Rubrerythrin from Bacillota presents a site where oily and charged chemistry sit side by side. Its helices expose aromatic and aliphatic side chains, while neighboring loops carry aspartates. A binder has to cover the nonpolar surface without burying a charge that has no partner.

Target sequence: MFQYQSSEKYNNCFDNKFCSNVQIPSLPLKGPKSFDQILRYIHKSIEDEANAADFYRRLLKEAPNKLHCEFIQHAYEDELEHLQIFTKLYQYYTDCDPNYCVAPVTLPCYKEALMMALIGELNTVEAYRNVQLSTMDQVIIDTFYMIMVDEQGHATMFSTLYNSIPCK

Starting nanobody sequence: QVQLVESGGGLVQAGGSLRLSCGASGTTFSRYRFGWYRQASGKQRELVASISSAGDTLYADSVKGRFTISRDNAKNTVYLQMNSLKPEDTAVYYCKASLLLRFELFDYWGQGTQVTVSS

Here is the predicted structure of the unmutated complex.
Amino acid sequence: MFQYQSSEKYNNCFDNKFCSNVQIPSLPLKGPKSFDQILRYIHKSIEDEANAADFYRRLLKEAPNKLHCEFIQHAYEDELEHLQIFTKLYQYYTDCDPNYCVAPVTLPCYKEALMMALIGELNTVEAYRNVQLSTMDQVIIDTFYMIMVDEQGHATMFSTLYNSIPCK
Amino acid sequence: QVQLVESGGGLVQAGGSLRLSCGASGTTFSRYRFGWYRQASGKQRELVASISSAGDTLYADSVKGRFTISRDNAKNTVYLQMNSLKPEDTAVYYCKASLLLRFELFDYWGQGTQVTVSS
């Protein structure tokens, strides 16, 4: 039997205690704990999708070439579809139309806007995953899973676009 | 398609109790969300209580703590236990079955049952 030593030659900041004393952190489910909280998250998701759609609509006008146009257009169209889907989900459970406003964020320079989009999509993936893990309602689980997969795809597209812009 | 038949309505004195039943016929009872709605004379129909396919419940503020919605998937029946009834609970009570399929809403209504609460 042998033990793996990660950095004996460099005498780095890690010591042997790191590997032997690592505690696995408790990873509780993060997200809504009750059905009322899930409904609030559905409504928040409507707001977030509407705001994302507005952001991407404005970002599309700054696209420098066809690849950027195609990726941003795709994300924009997906966000409009997601907005419709979450609206139907809200109506299904509450018999009410959602009441929300678009709260536009000032669009920074194009490259910074791509990074904002990437971070927003990654945070959204995690938020939607947490809602899925917080319920046994299969309609809610499937809806958030389907949309989360799209949001991960958007994160991939924005990462690609960001890295396609030369450094300066 | 689902057909809904309500029963259990009637006249009751204030403070009394009634149990409404909604029998459902057709396929796939367990996939439906069910709701009890009421419409008092001259007023809009309002949600009283609902129960999802997963058993999650919602109640109007005016009935919380007094009414309990439940479902029995084996009997294809939804119940509304109404306790501590008040004259303002007087209305026609409707059962609704709702299905969300490929993000299209399909609603089915019963014919209604009258509940009258006398003072």

All structures and effects on binding described here come from modeling, and none has been tested experimentally. Numbering runs sequentially along each chain rather than following an antibody scheme.

At the outset, the binder's Arg33, Tyr37 and Lys96 surround target Asp95, its CDR2 lies against target Phe35, Leu39 and Asp137, and its CDR3 covers target Tyr92 and nearby nonpolar residues. Each step alters the baseline, the best design so far, and is judged against it.

The opening swap, L58P in CDR2, greatly reduces predicted binding. The binder's Leu58 rests against target Phe35 and Leu39, whereas the proline variant has no reliable placement on the target. Proline has less reach and lacks a backbone NH, so it may both uncover this patch and distort the strand. Leucine stays.

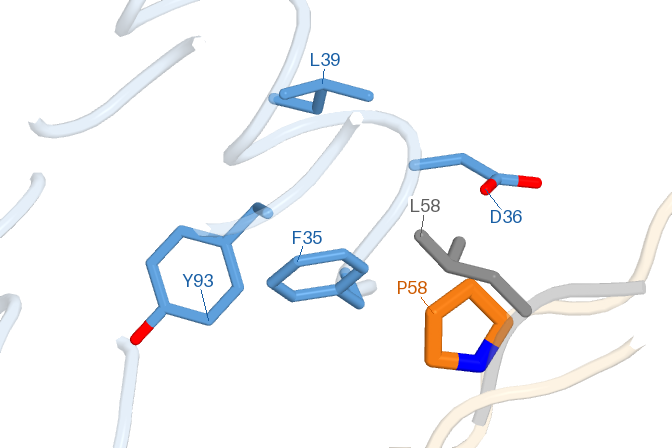
L58P beside target Phe35, Leu39 and Tyr93, with the old side chain gray, the new one orange and target residues blue. Each close-up shows one of several predicted models, with close polar atoms joined by dashes; the text follows the consensus of the predictions, so the two can differ.

Pairing D56I in CDR2 with S98V in CDR3 is predicted to weaken binding. The binder's Asp56 lies on target Phe35, close to the like charge of Asp137, and its Ser98 meets target Tyr92. Nonpolar replacements look reasonable beside aromatic rings, yet the modeled complex becomes uncertain. Either branched side chain might fit poorly, and both are dropped.

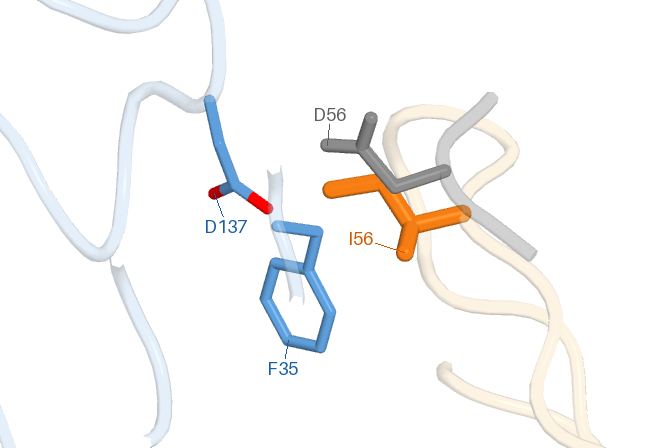
D56I near target Phe35 and Asp137.

With S50V in CDR2 and L100P in CDR3, predicted binding falls sharply. Ser50 only grazes target Tyr93, but Leu100 covers target Leu89 and Tyr92. No convincing arrangement emerges for the variant. Proline could bend the loop away, though valine may also be responsible, and the baseline stands.

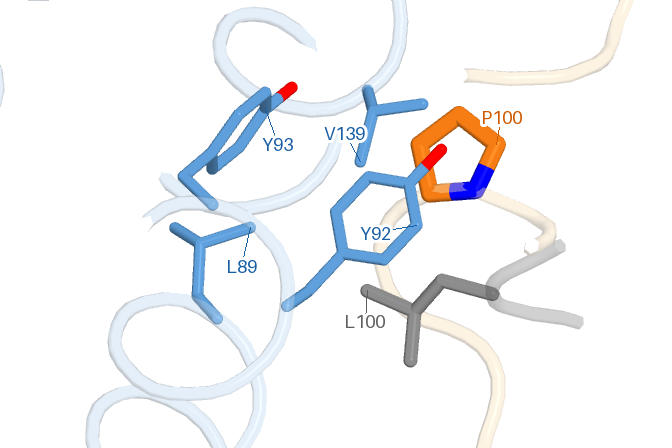
L100P near target Leu89, Tyr92 and Tyr93, with the variant superimposed on the earlier pose.

Next, R33Y in CDR1 is predicted to weaken binding severely. Arg33 lies along target Tyr92 and Tyr93, hydrogen-bonds to their backbone and forms a salt bridge with target Asp95. With tyrosine, the binder's position is unresolved. A rigid, neutral ring probably cannot replace a flexible cation here, so the swap is rejected.

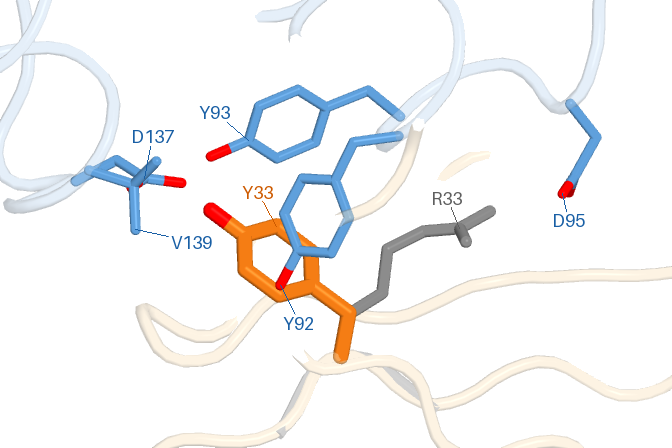
R33Y near target Tyr92, Tyr93 and Asp95, with the variant superimposed on the earlier pose.

S52T in CDR2 improves predicted binding. Serine only brushes target Tyr93 and Asp137, while threonine settles against target Phe35 and Tyr93. Its extra methyl group appears to fill space beside the two rings without sacrificing the hydroxyl. Thr52 joins the baseline.

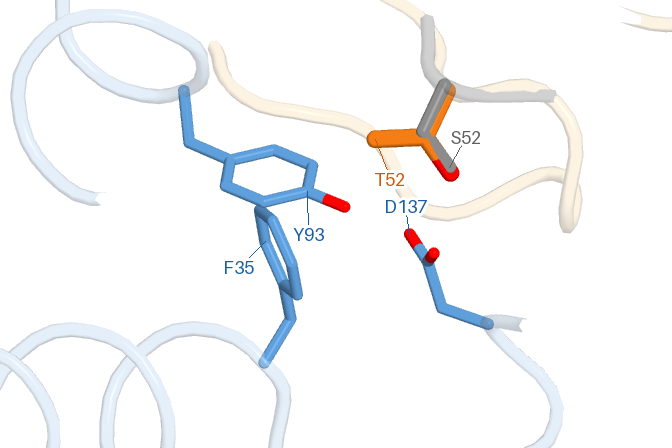
S52T among target Phe35, Tyr93 and Asp137.

The combination of R33K and F103Y is predicted to strengthen binding. Lys33 keeps the contacts with both target tyrosines, the backbone hydrogen bond to Tyr92 and the salt bridge to Asp95, giving up the bond to Tyr93. In CDR3, Tyr103 covers target Ile85, Thr143 and Met146 as phenylalanine does, and adds a hydrogen bond to Thr143. That bond is a plausible source of the gain, but the swaps arrive together, and both carry forward.

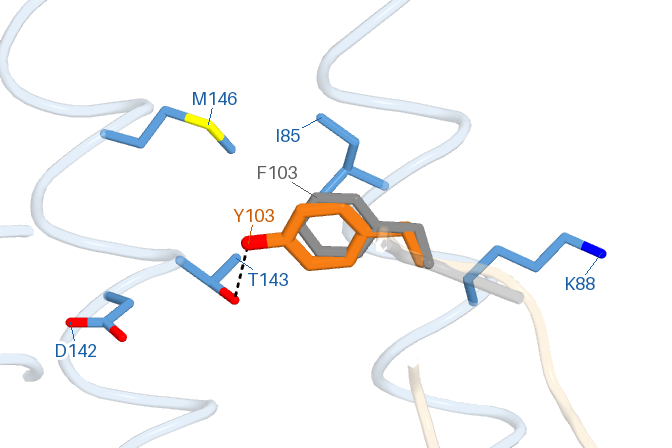
F103Y beside target Ile85, Thr143 and Met146.

After R31K in CDR1, predicted binding is essentially unchanged. Either side chain makes only glancing contact with target Tyr92, and the charge is conserved, so there seems little to gain or lose. The baseline keeps arginine.

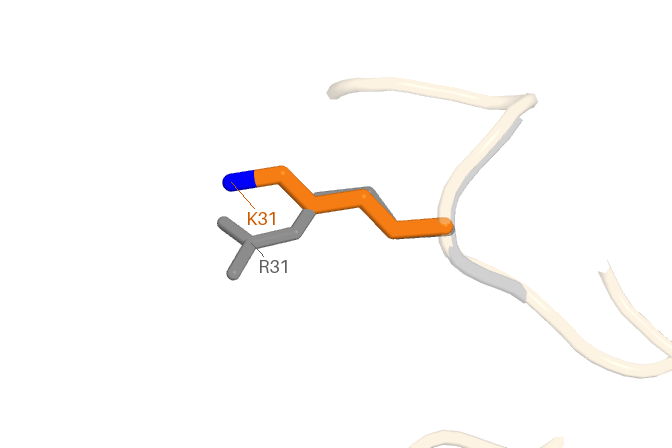
R31K, with no target residue near enough to draw.

Introducing S50D greatly reduces predicted binding. The binder's serine sits just within reach of target Tyr93, and with aspartate the model finds no dependable fit. Burying a carboxylate there could be costly, especially against an acidic target surface. Given the earlier variant containing valine, the space may also simply be tight. Serine remains.

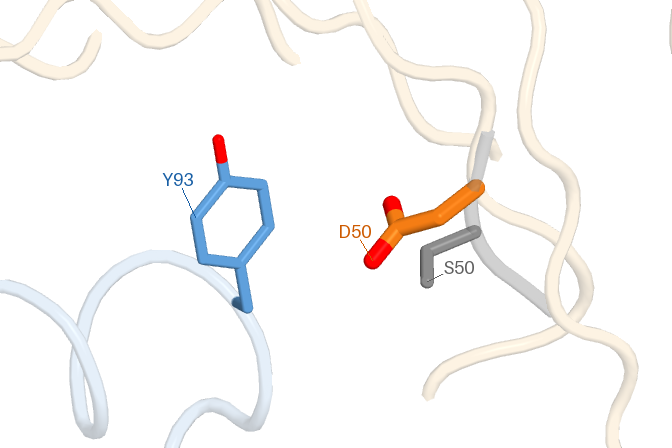
S50D next to target Tyr93.

Together, R31W and Y103F are predicted to weaken binding substantially. Trp31 finds no lasting contact with the target. Phe103 still covers target Ile85, Thr143 and Met146 but cannot hydrogen-bond to Thr143. This fits a useful role for the hydroxyl, although the bulky tryptophan may carry part of the cost. Neither is kept.

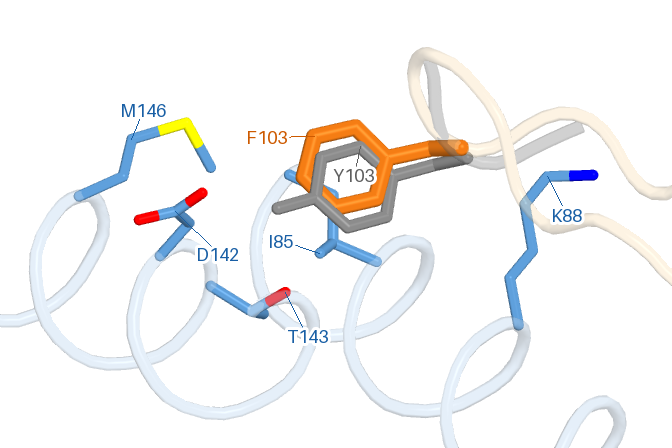
Y103F beside target Ile85, Thr143 and Met146.

Predicted binding also drops steeply with A54G in CDR2 and L99I in CDR3. Glycine gives up alanine's contact with target Asp137 and may loosen the loop. Ile99, like leucine, merely skims target Tyr92, while the binder's Leu105 gains contact with target Gln91. These modest shifts do not fully explain so large a loss, and the pair is discarded.

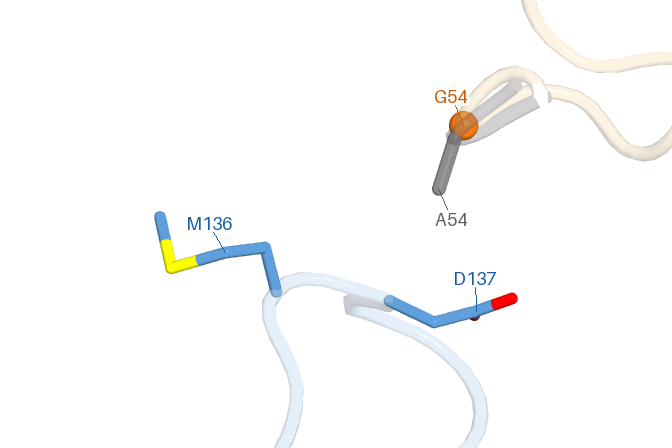
A54G near target Met136 and Asp137.

The triple swap K33R, D56L and Y103R strongly reduces predicted binding. It alters the binder's contacts with target Tyr92, Phe35 and Met146 at once, and no trustworthy complex results. Arg33 is accommodated in the starting design, so suspicion falls more on losing Asp56 or putting a charge on the largely nonpolar patch under Tyr103. The baseline holds.

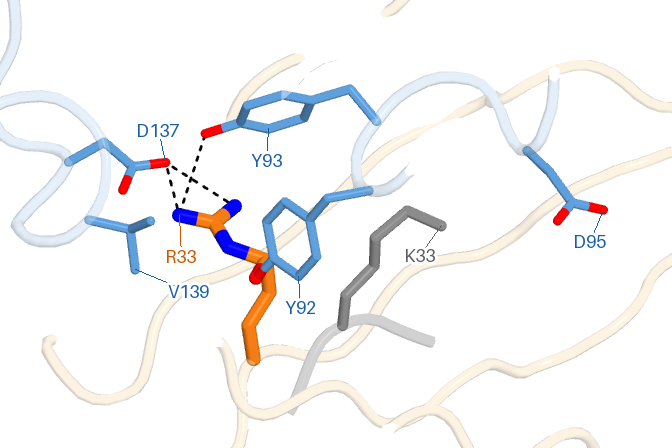
K33R near target Tyr92, Tyr93 and Asp95.

With L105I in CDR3, predicted binding is improved. Leucine contacts target Tyr92, whereas isoleucine reaches both Tyr92 and Gln91. The binder's Ser98 also gains a backbone hydrogen bond to target Tyr92. Moving the side chain's branch point seems to seat the loop better, and Ile105 is adopted.

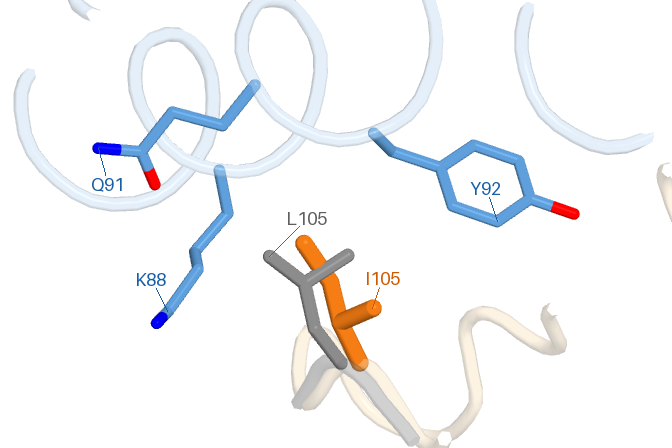
L105I beside target Lys88, Gln91 and Tyr92.

G55S in CDR2 leaves predicted binding about where it is. Neither residue engages the target consistently, which suggests that this position has room for a small side chain but no use for it. Glycine stays.

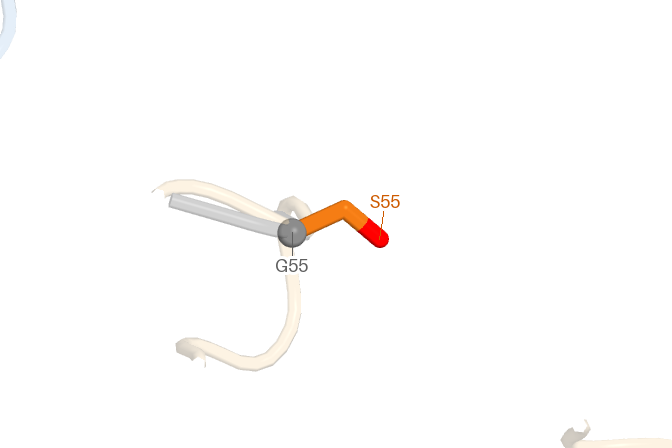
G55S, with no target residue near enough to draw.

Combining R31K, A54V and R102S is predicted to strengthen binding. Val54 retains the contact with target Asp137, and the binder's Asp56 no longer sits close to that like charge. Lys31 and CDR3's Ser102 make no persistent target contact. Eased repulsion could explain the gain, and R31K alone makes little difference earlier, but the individual shares are unknown. All three enter the baseline.

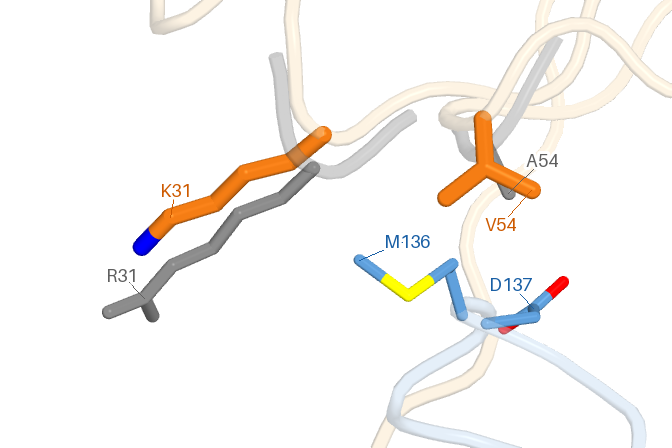
A54V and R31K, shown with target Met136 and Asp137.

For D56E, L99V and L100R together, predicted binding is greatly reduced. Glu56 still meets target Phe35, and Val99 still grazes target Tyr92. Arg100 leaves that tyrosine to contact target Val139 and hydrogen-bond to Thr143. Meanwhile the binder's Tyr103 loses target Ile85 and Thr143, hydrogen bond included, though Val54 gains target Met136. Arginine seems to compete with Tyr103, showing how a new bond can come at a neighbor's expense. The set is rejected.

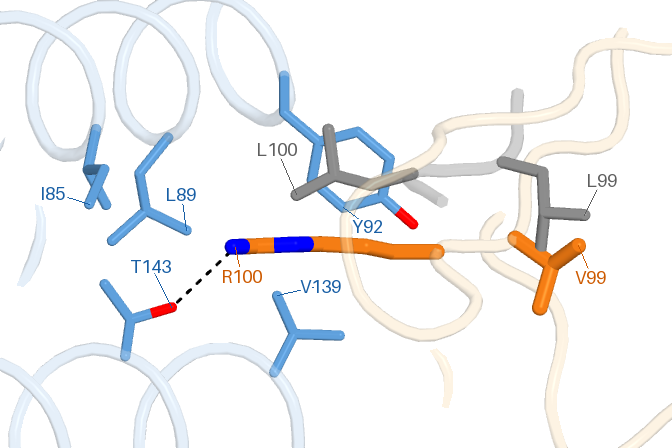
L100R and L99V, shown with target Ile85, Tyr92, Val139 and Thr143.

K33Y is predicted to weaken binding drastically. In this baseline, Lys33 lies against target Tyr92 and Tyr93 and hydrogen-bonds to the Tyr92 backbone, though it no longer bridges to Asp95. Tyrosine maintains none of these contacts. The binder's Lys96 also loses its salt bridge to target Asp95, Ser98 loses its packing on target Tyr92, and Ile105 leaves target Gln91. As with R33Y, a ring seems to unseat the wider interface, so lysine is retained.

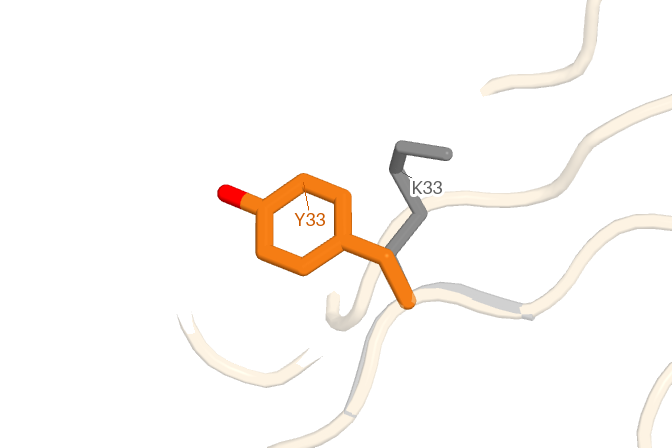
K33Y, with the earlier binder superimposed on the new pose and no target residue near enough to draw.

The best design carries R31K, R33K, S52T, A54V, R102S, F103Y and L105I. Its interface is modeled with confidence, and its predicted binding is greatly improved over the start.

Final nanobody sequence: QVQLVESGGGLVQAGGSLRLSCGASGTTFSKYKFGWYRQASGKQRELVASITSVGDTLYADSVKGRFTISRDNAKNTVYLQMNSLKPEDTAVYYCKASLLLSYEIFDYWGQGTQVTVSS

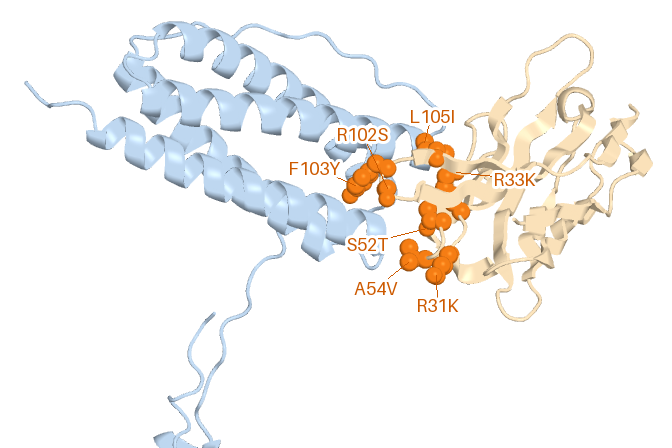
The final complex, with the target pale blue, the binder pale orange and side chains that differ from the start as orange spheres.

The predictions favor a binder built around target Tyr92, Tyr93 and Asp95. That means a flexible cation at binder position 33, with Tyr37 and Lys96 pairing with the aspartate, and Ser98, Leu100 and Ile105 enclosing target Tyr92. On one flank, the binder's Thr52, Asp56 and Leu58 cover target Phe35, while Val54 meets target Asp137. On the other, a tyrosine at binder position 103 supplies both a ring for target Ile85 and Met146 and a hydroxyl for Thr143.

The clearest things to avoid are tyrosine at binder position 33, aspartate at 50 and proline at 58. Proline at 100, arginine at 100 or 103, glycine at 54 and branched nonpolar residues at 56 are also suspect, though each is tried only alongside other swaps. Overall, the models favor small refinements of shape that preserve the existing hydrogen bonds and nonpolar cover.